# Side-chain changes in an antibody Fv modelled against ribosomal protein bS6

The starting design is an antibody Fv modelled across the strands and a neighbouring helix of small ribosomal subunit protein bS6 from Bacillota.

Starting design: VH: QVQLVQSGAEVKKPGASVKVSCKASGYTFKNYFIHWVRQAPGQGLEWMGRILHHSGSTKYAPRLQDRVTMTRDTSTSTVYMELSSLRSEDTAVYYCARDGNDEDEGYGVMAYWGQGTTVTVSS VL: DVVMTQSPLSLPVTLGQPASISCKSSQSHVHPLAPPEINWFQQRPGQSPRRLIYKISSRASGVPDRFSGSGSGTDFTLKISRVEAEDVGVYYCMQDNPYTVTFGQGTRLEIK

Target: MPEIKNAYETVFILSTKLGDDGITAAVQKFKDLIGAHGTVDSVDEWGKRRLAYPIKKEEEGYYTLINFTSVPSFTAELDRVYNITDGVLRSLIVKRVIPQKKPEPAKPEAPKAEEPKADEKKEA

Structure prediction before any mutation:
Amino acid sequence: MPEIKNAYETVFILSTKLGDDGITAAVQKFKDLIGAHGTVDSVDEWGKRRLAYPIKKEEEGYYTLINFTSVPSFTAELDRVYNITDGVLRSLIVKRVIPQKKPEPAKPEAPKAEEPKADEKKEA
Amino acid sequence: QVQLVQSGAEVKKPGASVKVSCKASGYTFKNYFIHWVRQAPGQGLEWMGRILHHSGSTKYAPRLQDRVTMTRDTSTSTVYMELSSLRSEDTAVYYCARDGNDEDEGYGVMAYWGQGTTVTVSS
Amino acid sequence: DVVMTQSPLSLPVTLGQPASISCKSSQSHVHPLAPPEINWFQQRPGQSPRRLIYKISSRASGVPDRFSGSGSGTDFTLKISRVEAEDVGVYYCMQDNPYTVTFGQGTRLEIK
């Protein structure tokens, strides 16, 4: 059965130990991955910020938010690539509800994306 | 030492635009933000937005997003803030401020500040 | 919008005595992965702002140890253990979240 495209938000946090060039390359890698399987709607780099809790003894990370549109099945692949990519400290994928220009009923919210499990707490 | 040097004072009429520059010197880290913060006479500080120097990626304060544009020139380590459709309430000192870098313990919002640029909007 | 409310707005202090400035945010956090970042700035008369405290309690480079920050949730405090003449100025708390930056109204510290 064909899947309908949905709007998503993803936030991924990169280790600052990657350095400037490593961070730039990793951000571009995920923009390209998302663009190959859907549409990158916007990119919002939050930059270096303190982590809610230390991860691998790191107290800060480089945060990037990407809004994108894709079929739901791609979110599992994106999550998989996050989990196997060195330098990704944490990630989140959440379905968005986008207000329509014309007043029509909003769709119900989608289930939450898979959260990373290793050495993380449940809420930020 | 990191220094932020801003362009000189401007006098503008309502409806015009102003473009203020902020040049970083001393040390340049590719993935740093430059913020713009303004202060009207006798008033507090108001954040206008930020630009990531390396990519040009921007975030604007919602109240200003329709009138503010931030750009950069990586070859000269300079960022620009342009505010259009000027009003008298835009009269203020405009500051640029840069986030800290890894050599400076790796973080801190608005660790370095420019000297300020006075923009006066009067008819 | 996140609102940062400072108190007091005017703070006369005797030299050598402690001073305390309160800052309250209207929200405790905005995004589950990004904790609130609370910062403190000093603006001496006629000067640009200067960062004092970042990450709630970390002193910026070159800031005397008589300045300290604390707080959690929505309530934050800047303390000066012994006020010196050079401490005259306006103090701003600031909340940094991924979407916006918001300053408090400022607290004018003056020597009695």

All structures and binding outcomes here come from computation, not laboratory measurement. Numbering is sequential along each chain; binder residues carry VH or VL, and unprefixed residues belong to the target.

VH meets the helix at D20, D21 and T24 and reaches the strand residues D44, E45 and K48. VL gathers around W46, R49 and R50, and its first loop extends to V11 and L92. Each round changes the reference, the best design up to that point, and is judged against it.

1. The first round combines VH F29G, N31F and F33Q, whose original side chains rest on D20, Y62 and W46, respectively. The variant is predicted to bind about as tightly as the reference and is not retained. In a shifted pose, VH F31 lies against D20 and I23, VH G29 loses contact, VH Q33 only grazes W46 and K48, and the VH D102 salt bridge to K48 breaks. The new ring may offset these losses.

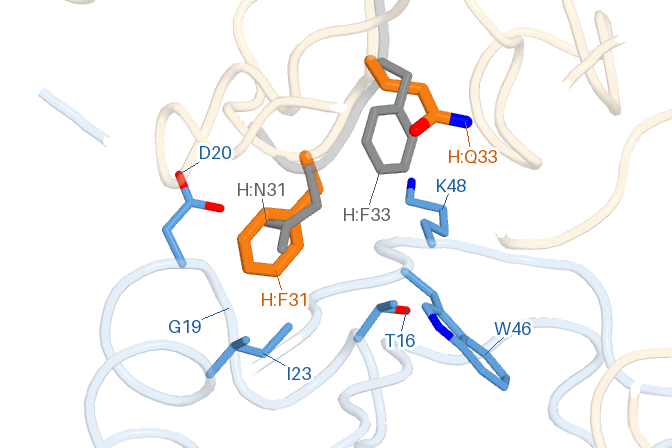
VH N31F and F33Q near D20, I23, W46 and K48, with the old binder overlaid on the new pose; old side chains are gray, new ones orange and target residues blue. Here and below, any dashes link polar atoms that lie close in one sampled model; the text goes by what most predictions agree on, which may be fewer bonds.

2. VH F33V, VH Y107R and VL E37S replace rings lying on W46 and E60 and a carboxylate hydrogen-bonded to the R50 backbone. Together they impair predicted binding and are dropped. None of the replacements holds a steady contact, and the pose moves. Losing these supports probably explains the decline, although their shares cannot be separated.

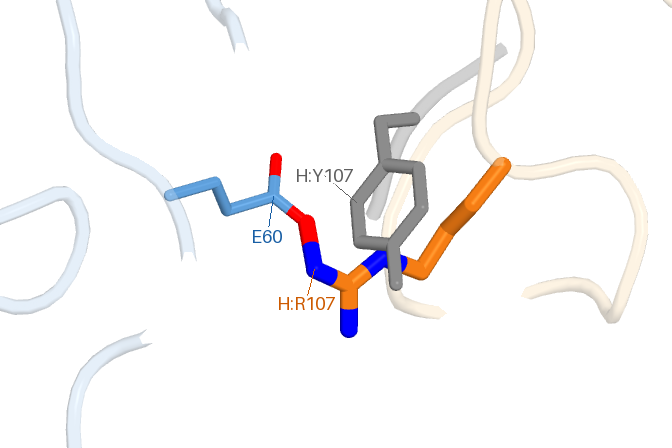
VH Y107R beside target E60.

3. VH D102W replaces a third-loop aspartate that forms a salt bridge with K48 but sits near the like-charged E60. In the model, binding is probably indistinguishable from that of the reference, which stands. The tryptophan lies against T16 and K48, while VH F29 and VH K30 lose contacts with D20. Added packing and relief from repulsion may roughly repay what is lost.

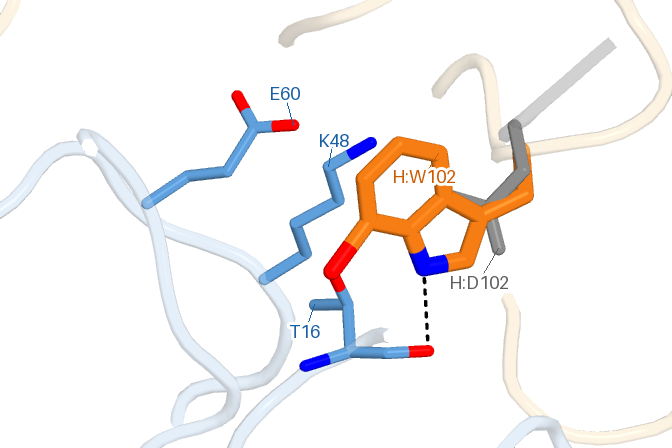
VH D102W with target T16, K48 and E60.

4. VH F29G removes the ring on D20, and VL P35G removes a proline that skims R49 and A52. According to the prediction, this variant binds worse, so it is set aside. Neither glycine makes appreciable contact, and the shifted pose costs the salt bridge to K48 and contacts from VL D96 and VL P98 to R49. Glycine may loosen the loops, but neither change is isolated, and VH F29G is tolerated in different company in round 1.

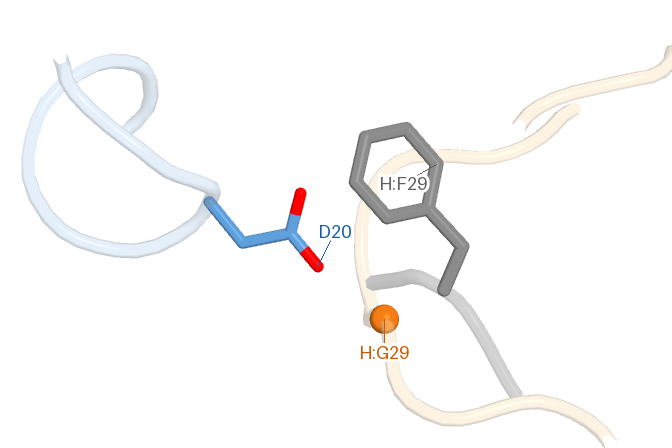
VH F29G beside target D20, with the old binder overlaid on the new pose.

5. VH S57L enlarges a second-loop serine that has no stable contact with the target. Computed binding stays about level, and the serine is kept. Leucine reaches V43 and E45, but the pose moves and VH K30 loses its backbone hydrogen bond to D20. A local gain thus seems to be cancelled elsewhere.

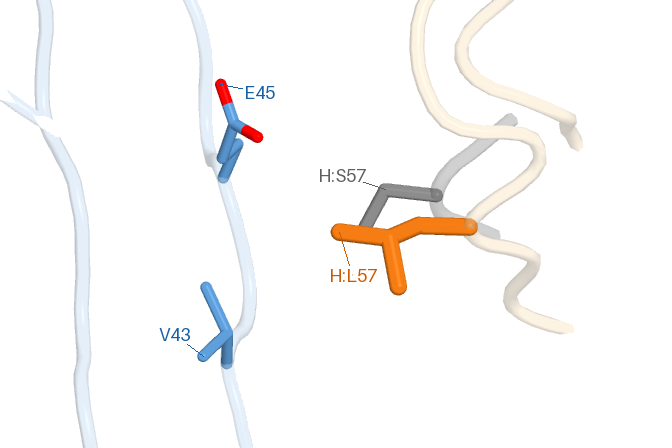
VH S57L with target V43 and E45.

6. VH L52H replaces a leucine resting on E45, while VL H29Y alters a residue with no lasting target contact. The pair improves predicted binding and becomes the reference. VH H52 preserves the packing and adds hydrogen bonds to E45 and Y62, and VH K30 and VH N31 gain polar contacts with D20. Histidine plausibly suits these polar neighbours better than leucine. VL Y29 remains unengaged, though an indirect contribution cannot be excluded.

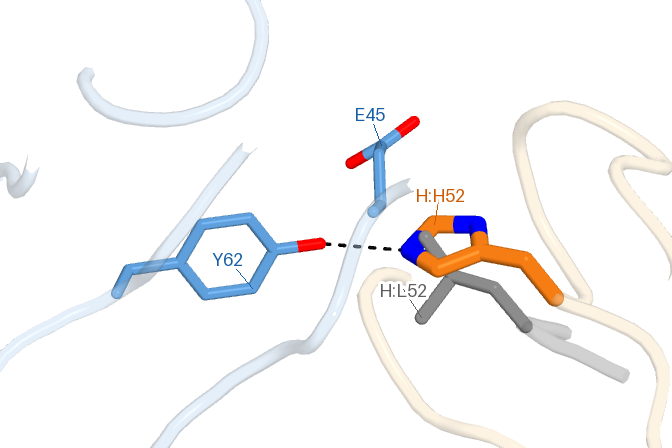
VH L52H with target E45 and Y62.

7. VH F29Y adds a hydroxyl to the ring lying against D20. The model marks the variant as probably tighter, and it is carried forward. Tyrosine rests on D20 just as phenylalanine does, while the VH K30 salt bridge to D20 and the VH H52 hydrogen bond to E45 disappear. The contacts do not explain the gain.

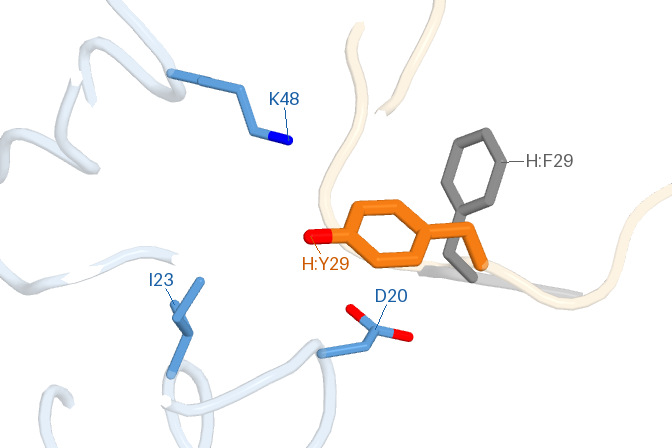
VH F29Y with target D20, I23 and K48.

8. VH Y29R exchanges that tyrosine on D20 for a positively charged side chain. The prediction is for worse binding, so tyrosine stays. In an altered pose, arginine touches D20 without forming a salt bridge and comes close to K48. Repulsion from this lysine may outweigh any attraction to the aspartate.

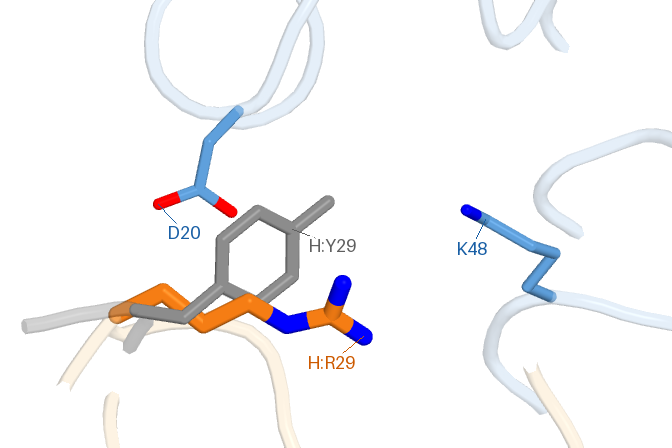
VH Y29R near target D20 and K48, with the old binder overlaid on the new pose.

9. VL D96K reverses the charge of a third-loop residue that holds R49 through a salt bridge and a backbone hydrogen bond. The variant is predicted to bind far less tightly and is discarded. Both interactions vanish, the lysine sits near R49, and VH D102 loses its salt bridge to K48. Turning attraction into repulsion at this basic stretch is the likely cause.

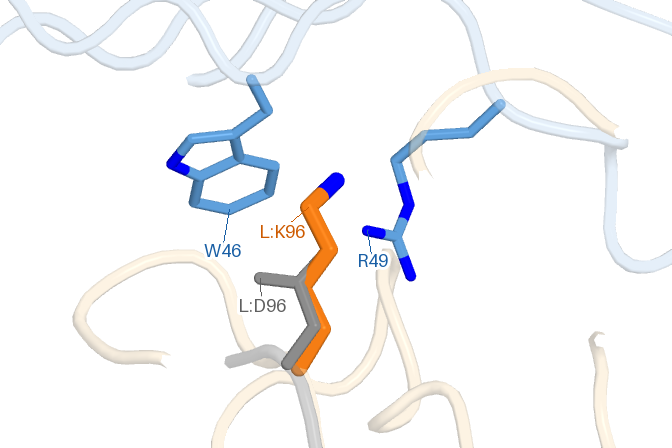
VL D96K near target W46 and R49, with the old binder overlaid on the new pose.

10. VH F33N, D102W and V109A replace, respectively, the ring on W46, the aspartate paired with K48 and a valine without steady contact. Introduced together, they improve modelled binding, and all enter the reference. VH N33 hydrogen-bonds to the E45 backbone, VH W102 lies along K48, and VH A109 brushes R49. The pose shifts, and VH R50 takes over the salt bridge to D44 from VH K59. A small amide may suit the strand's exposed backbone, but the gain can be assigned only to the combination.

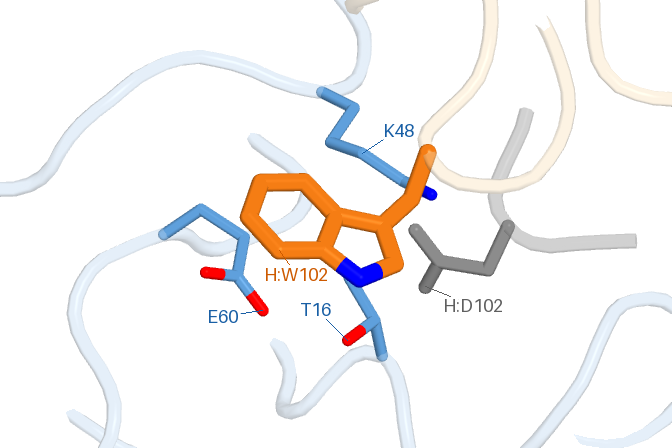
VH D102W with target T16, K48 and E60.

11. VL L33I, P35Q and E37W alter the first light-chain loop. VL L33 contacts I13, R90, S91 and L92 and makes a backbone hydrogen bond to Y63; VL P35 rests on R50 and A52; VL E37 touches W46 and R49 and bonds to the R50 backbone. The computed result is probably looser binding, and the reference stands. Isoleucine retains much of the packing, but glutamine makes only glancing contact, tryptophan settles on A52, and both hydrogen bonds go. The reshaped loop appears to fit less closely in the shifted pose.

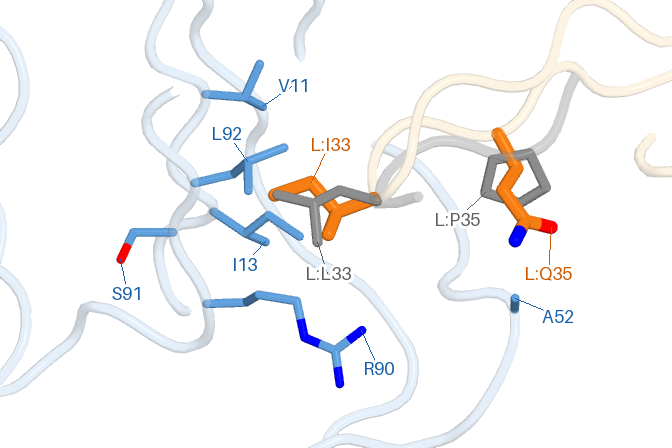
VL L33I and P35Q near target V11, I13, A52, R90 and L92, with the old binder overlaid on the new pose.

12. VH W102D restores aspartate in place of the tryptophan lying on K48. According to the prediction, binding is essentially no different, and tryptophan remains. The salt bridge to K48 returns, as does the proximity to E60. As in round 3, these residues seem comparable ways of engaging K48, suggesting that the gain in round 10 owes more to its other changes.

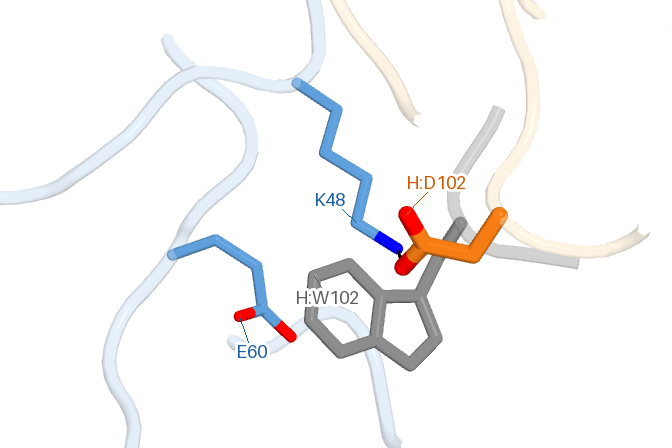
VH W102D near target K48 and E60, with the old binder overlaid on the new pose.

13. VL V101L lengthens a third-loop side chain with no persistent target contact. The variant is expected to bind more tightly and becomes the reference. Leucine also stays off the target, yet VL H31 gains packing on W46, and VL P35 and VL D96 gain backbone hydrogen bonds to R49. Other contacts with W46 and R49 are lost, so an indirect adjustment of the loops is only a tentative explanation.

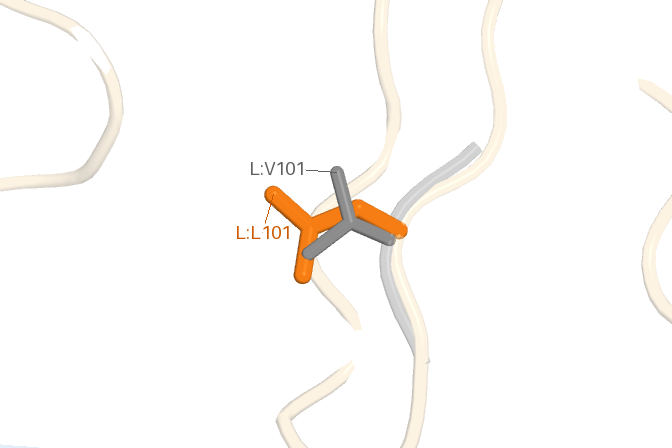
VL V101L, with no target residue near enough to be drawn.

14. VH W102H substitutes a smaller ring for the tryptophan, which now spans T16 and K48. This impairs predicted binding and is not adopted. Histidine only grazes K48 and E60, and the VL contacts gained in round 13 disappear. It apparently supplies neither the broad surface of tryptophan nor the charge pairing of aspartate.

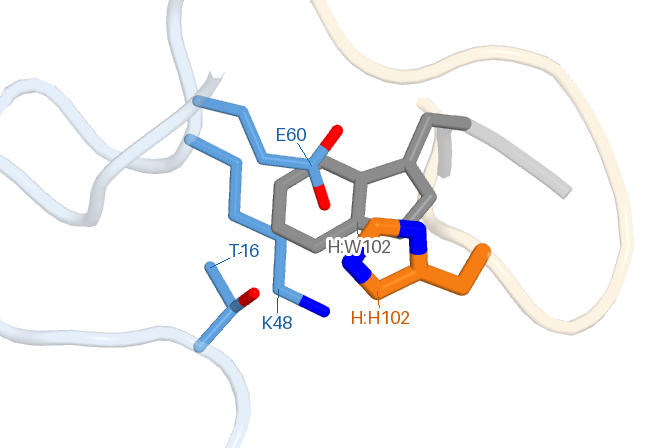
VH W102H with target T16, K48 and E60.

15. VH Y107G removes a third-loop side chain lying across K48, R49 and R50. The model indicates probably looser binding, so tyrosine is retained. Glycine scarcely reaches K48, and VL loses contacts with W46 and R49. The ring likely offers a platform for the long basic side chains and may steady the neighbouring interface.

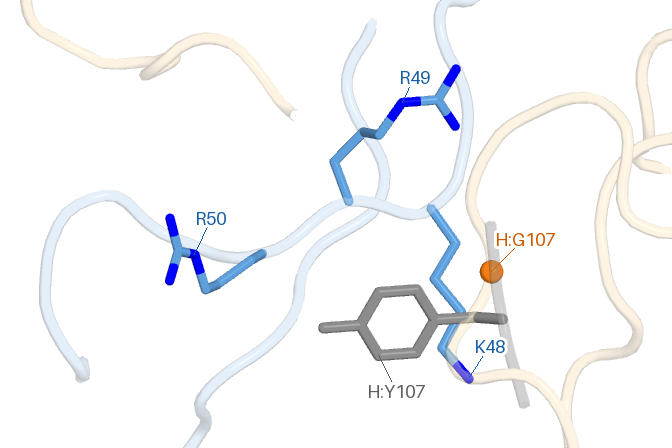
VH Y107G with target K48, R49 and R50.

16. VL L33W enlarges the leucine seated among V11, I13, R90, S91 and L92, while VL P98E replaces a proline against W46 and R49. The prediction is for far worse binding, and both are rejected. Each new residue keeps the old contacts; tryptophan adds a backbone hydrogen bond with A52, and glutamate a salt bridge with R49. However, VL P32 leaves L92, VL Y99 leaves W46, and VL P35 loses its bond to R49. Crowding or lost proline rigidity may contribute, but the contacts alone do not explain so large a decline.

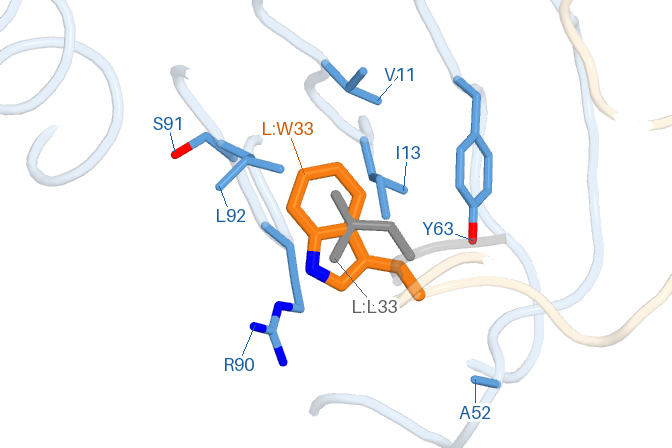
VL L33W with target V11, I13, A52, Y63, R90, S91 and L92.

17. VH Y107F removes the hydroxyl from the ring on K48, R49 and R50. The variant is predicted to bind about as tightly as the reference, which is kept. Phenylalanine still covers K48 and R49 and touches E60 in place of R50. Read alongside round 15, this suggests that the ring matters more than its hydroxyl.

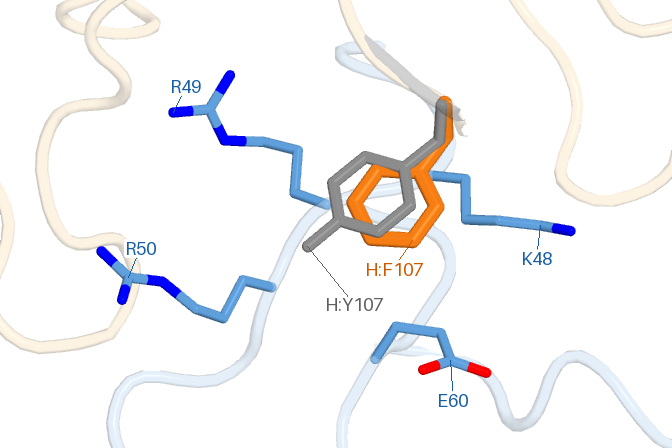
VH Y107F near target K48, R49, R50 and E60, with the old binder overlaid on the new pose.

The best design overall is the reference established in round 13, which is predicted to bind far better than the start, with a confidently modelled interface. It carries VH F29Y, F33N, L52H, D102W and V109A, together with VL H29Y and V101L.

Final design: VH: QVQLVQSGAEVKKPGASVKVSCKASGYTYKNYNIHWVRQAPGQGLEWMGRIHHHSGSTKYAPRLQDRVTMTRDTSTSTVYMELSSLRSEDTAVYYCARDGNWEDEGYGAMAYWGQGTTVTVSS VL: DVVMTQSPLSLPVTLGQPASISCKSSQSYVHPLAPPEINWFQQRPGQSPRRLIYKISSRASGVPDRFSGSGSGTDFTLKISRVEAEDVGVYYCMQDNPYTLTFGQGTRLEIK

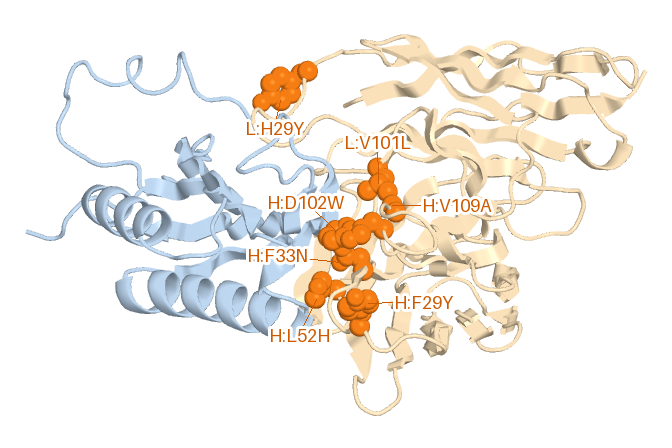
The whole final complex, with the target pale blue, the binder pale orange and side chains that differ from the start as orange spheres.

The predictions favour a binder that encloses W46 and the basic stretch from K48 to R50. This calls for an acidic residue at VL 96 facing R49, an aromatic ring at VH 107, and either tryptophan or aspartate at VH 102 against K48. Around E45 they favour hydrogen-bonding side chains, histidine at VH 52 and asparagine at VH 33, although each arrives with other changes. At the helix, tyrosine is preferred at VH 29, beside the polar contacts of VH K30 and VH N31. Leucine at VL 101 seems to help indirectly.

On the evidence of combined changes, the predictions also favour keeping VL L33 on the patch formed by V11, I13 and L92, VL E37 beside R50, and the prolines at VL 35 and VL 98. They disfavour positive charge near K48 or R49, histidine at VH 102, loss of the ring at VH 107, and combinations that add bulk to the VL loops while removing their prolines.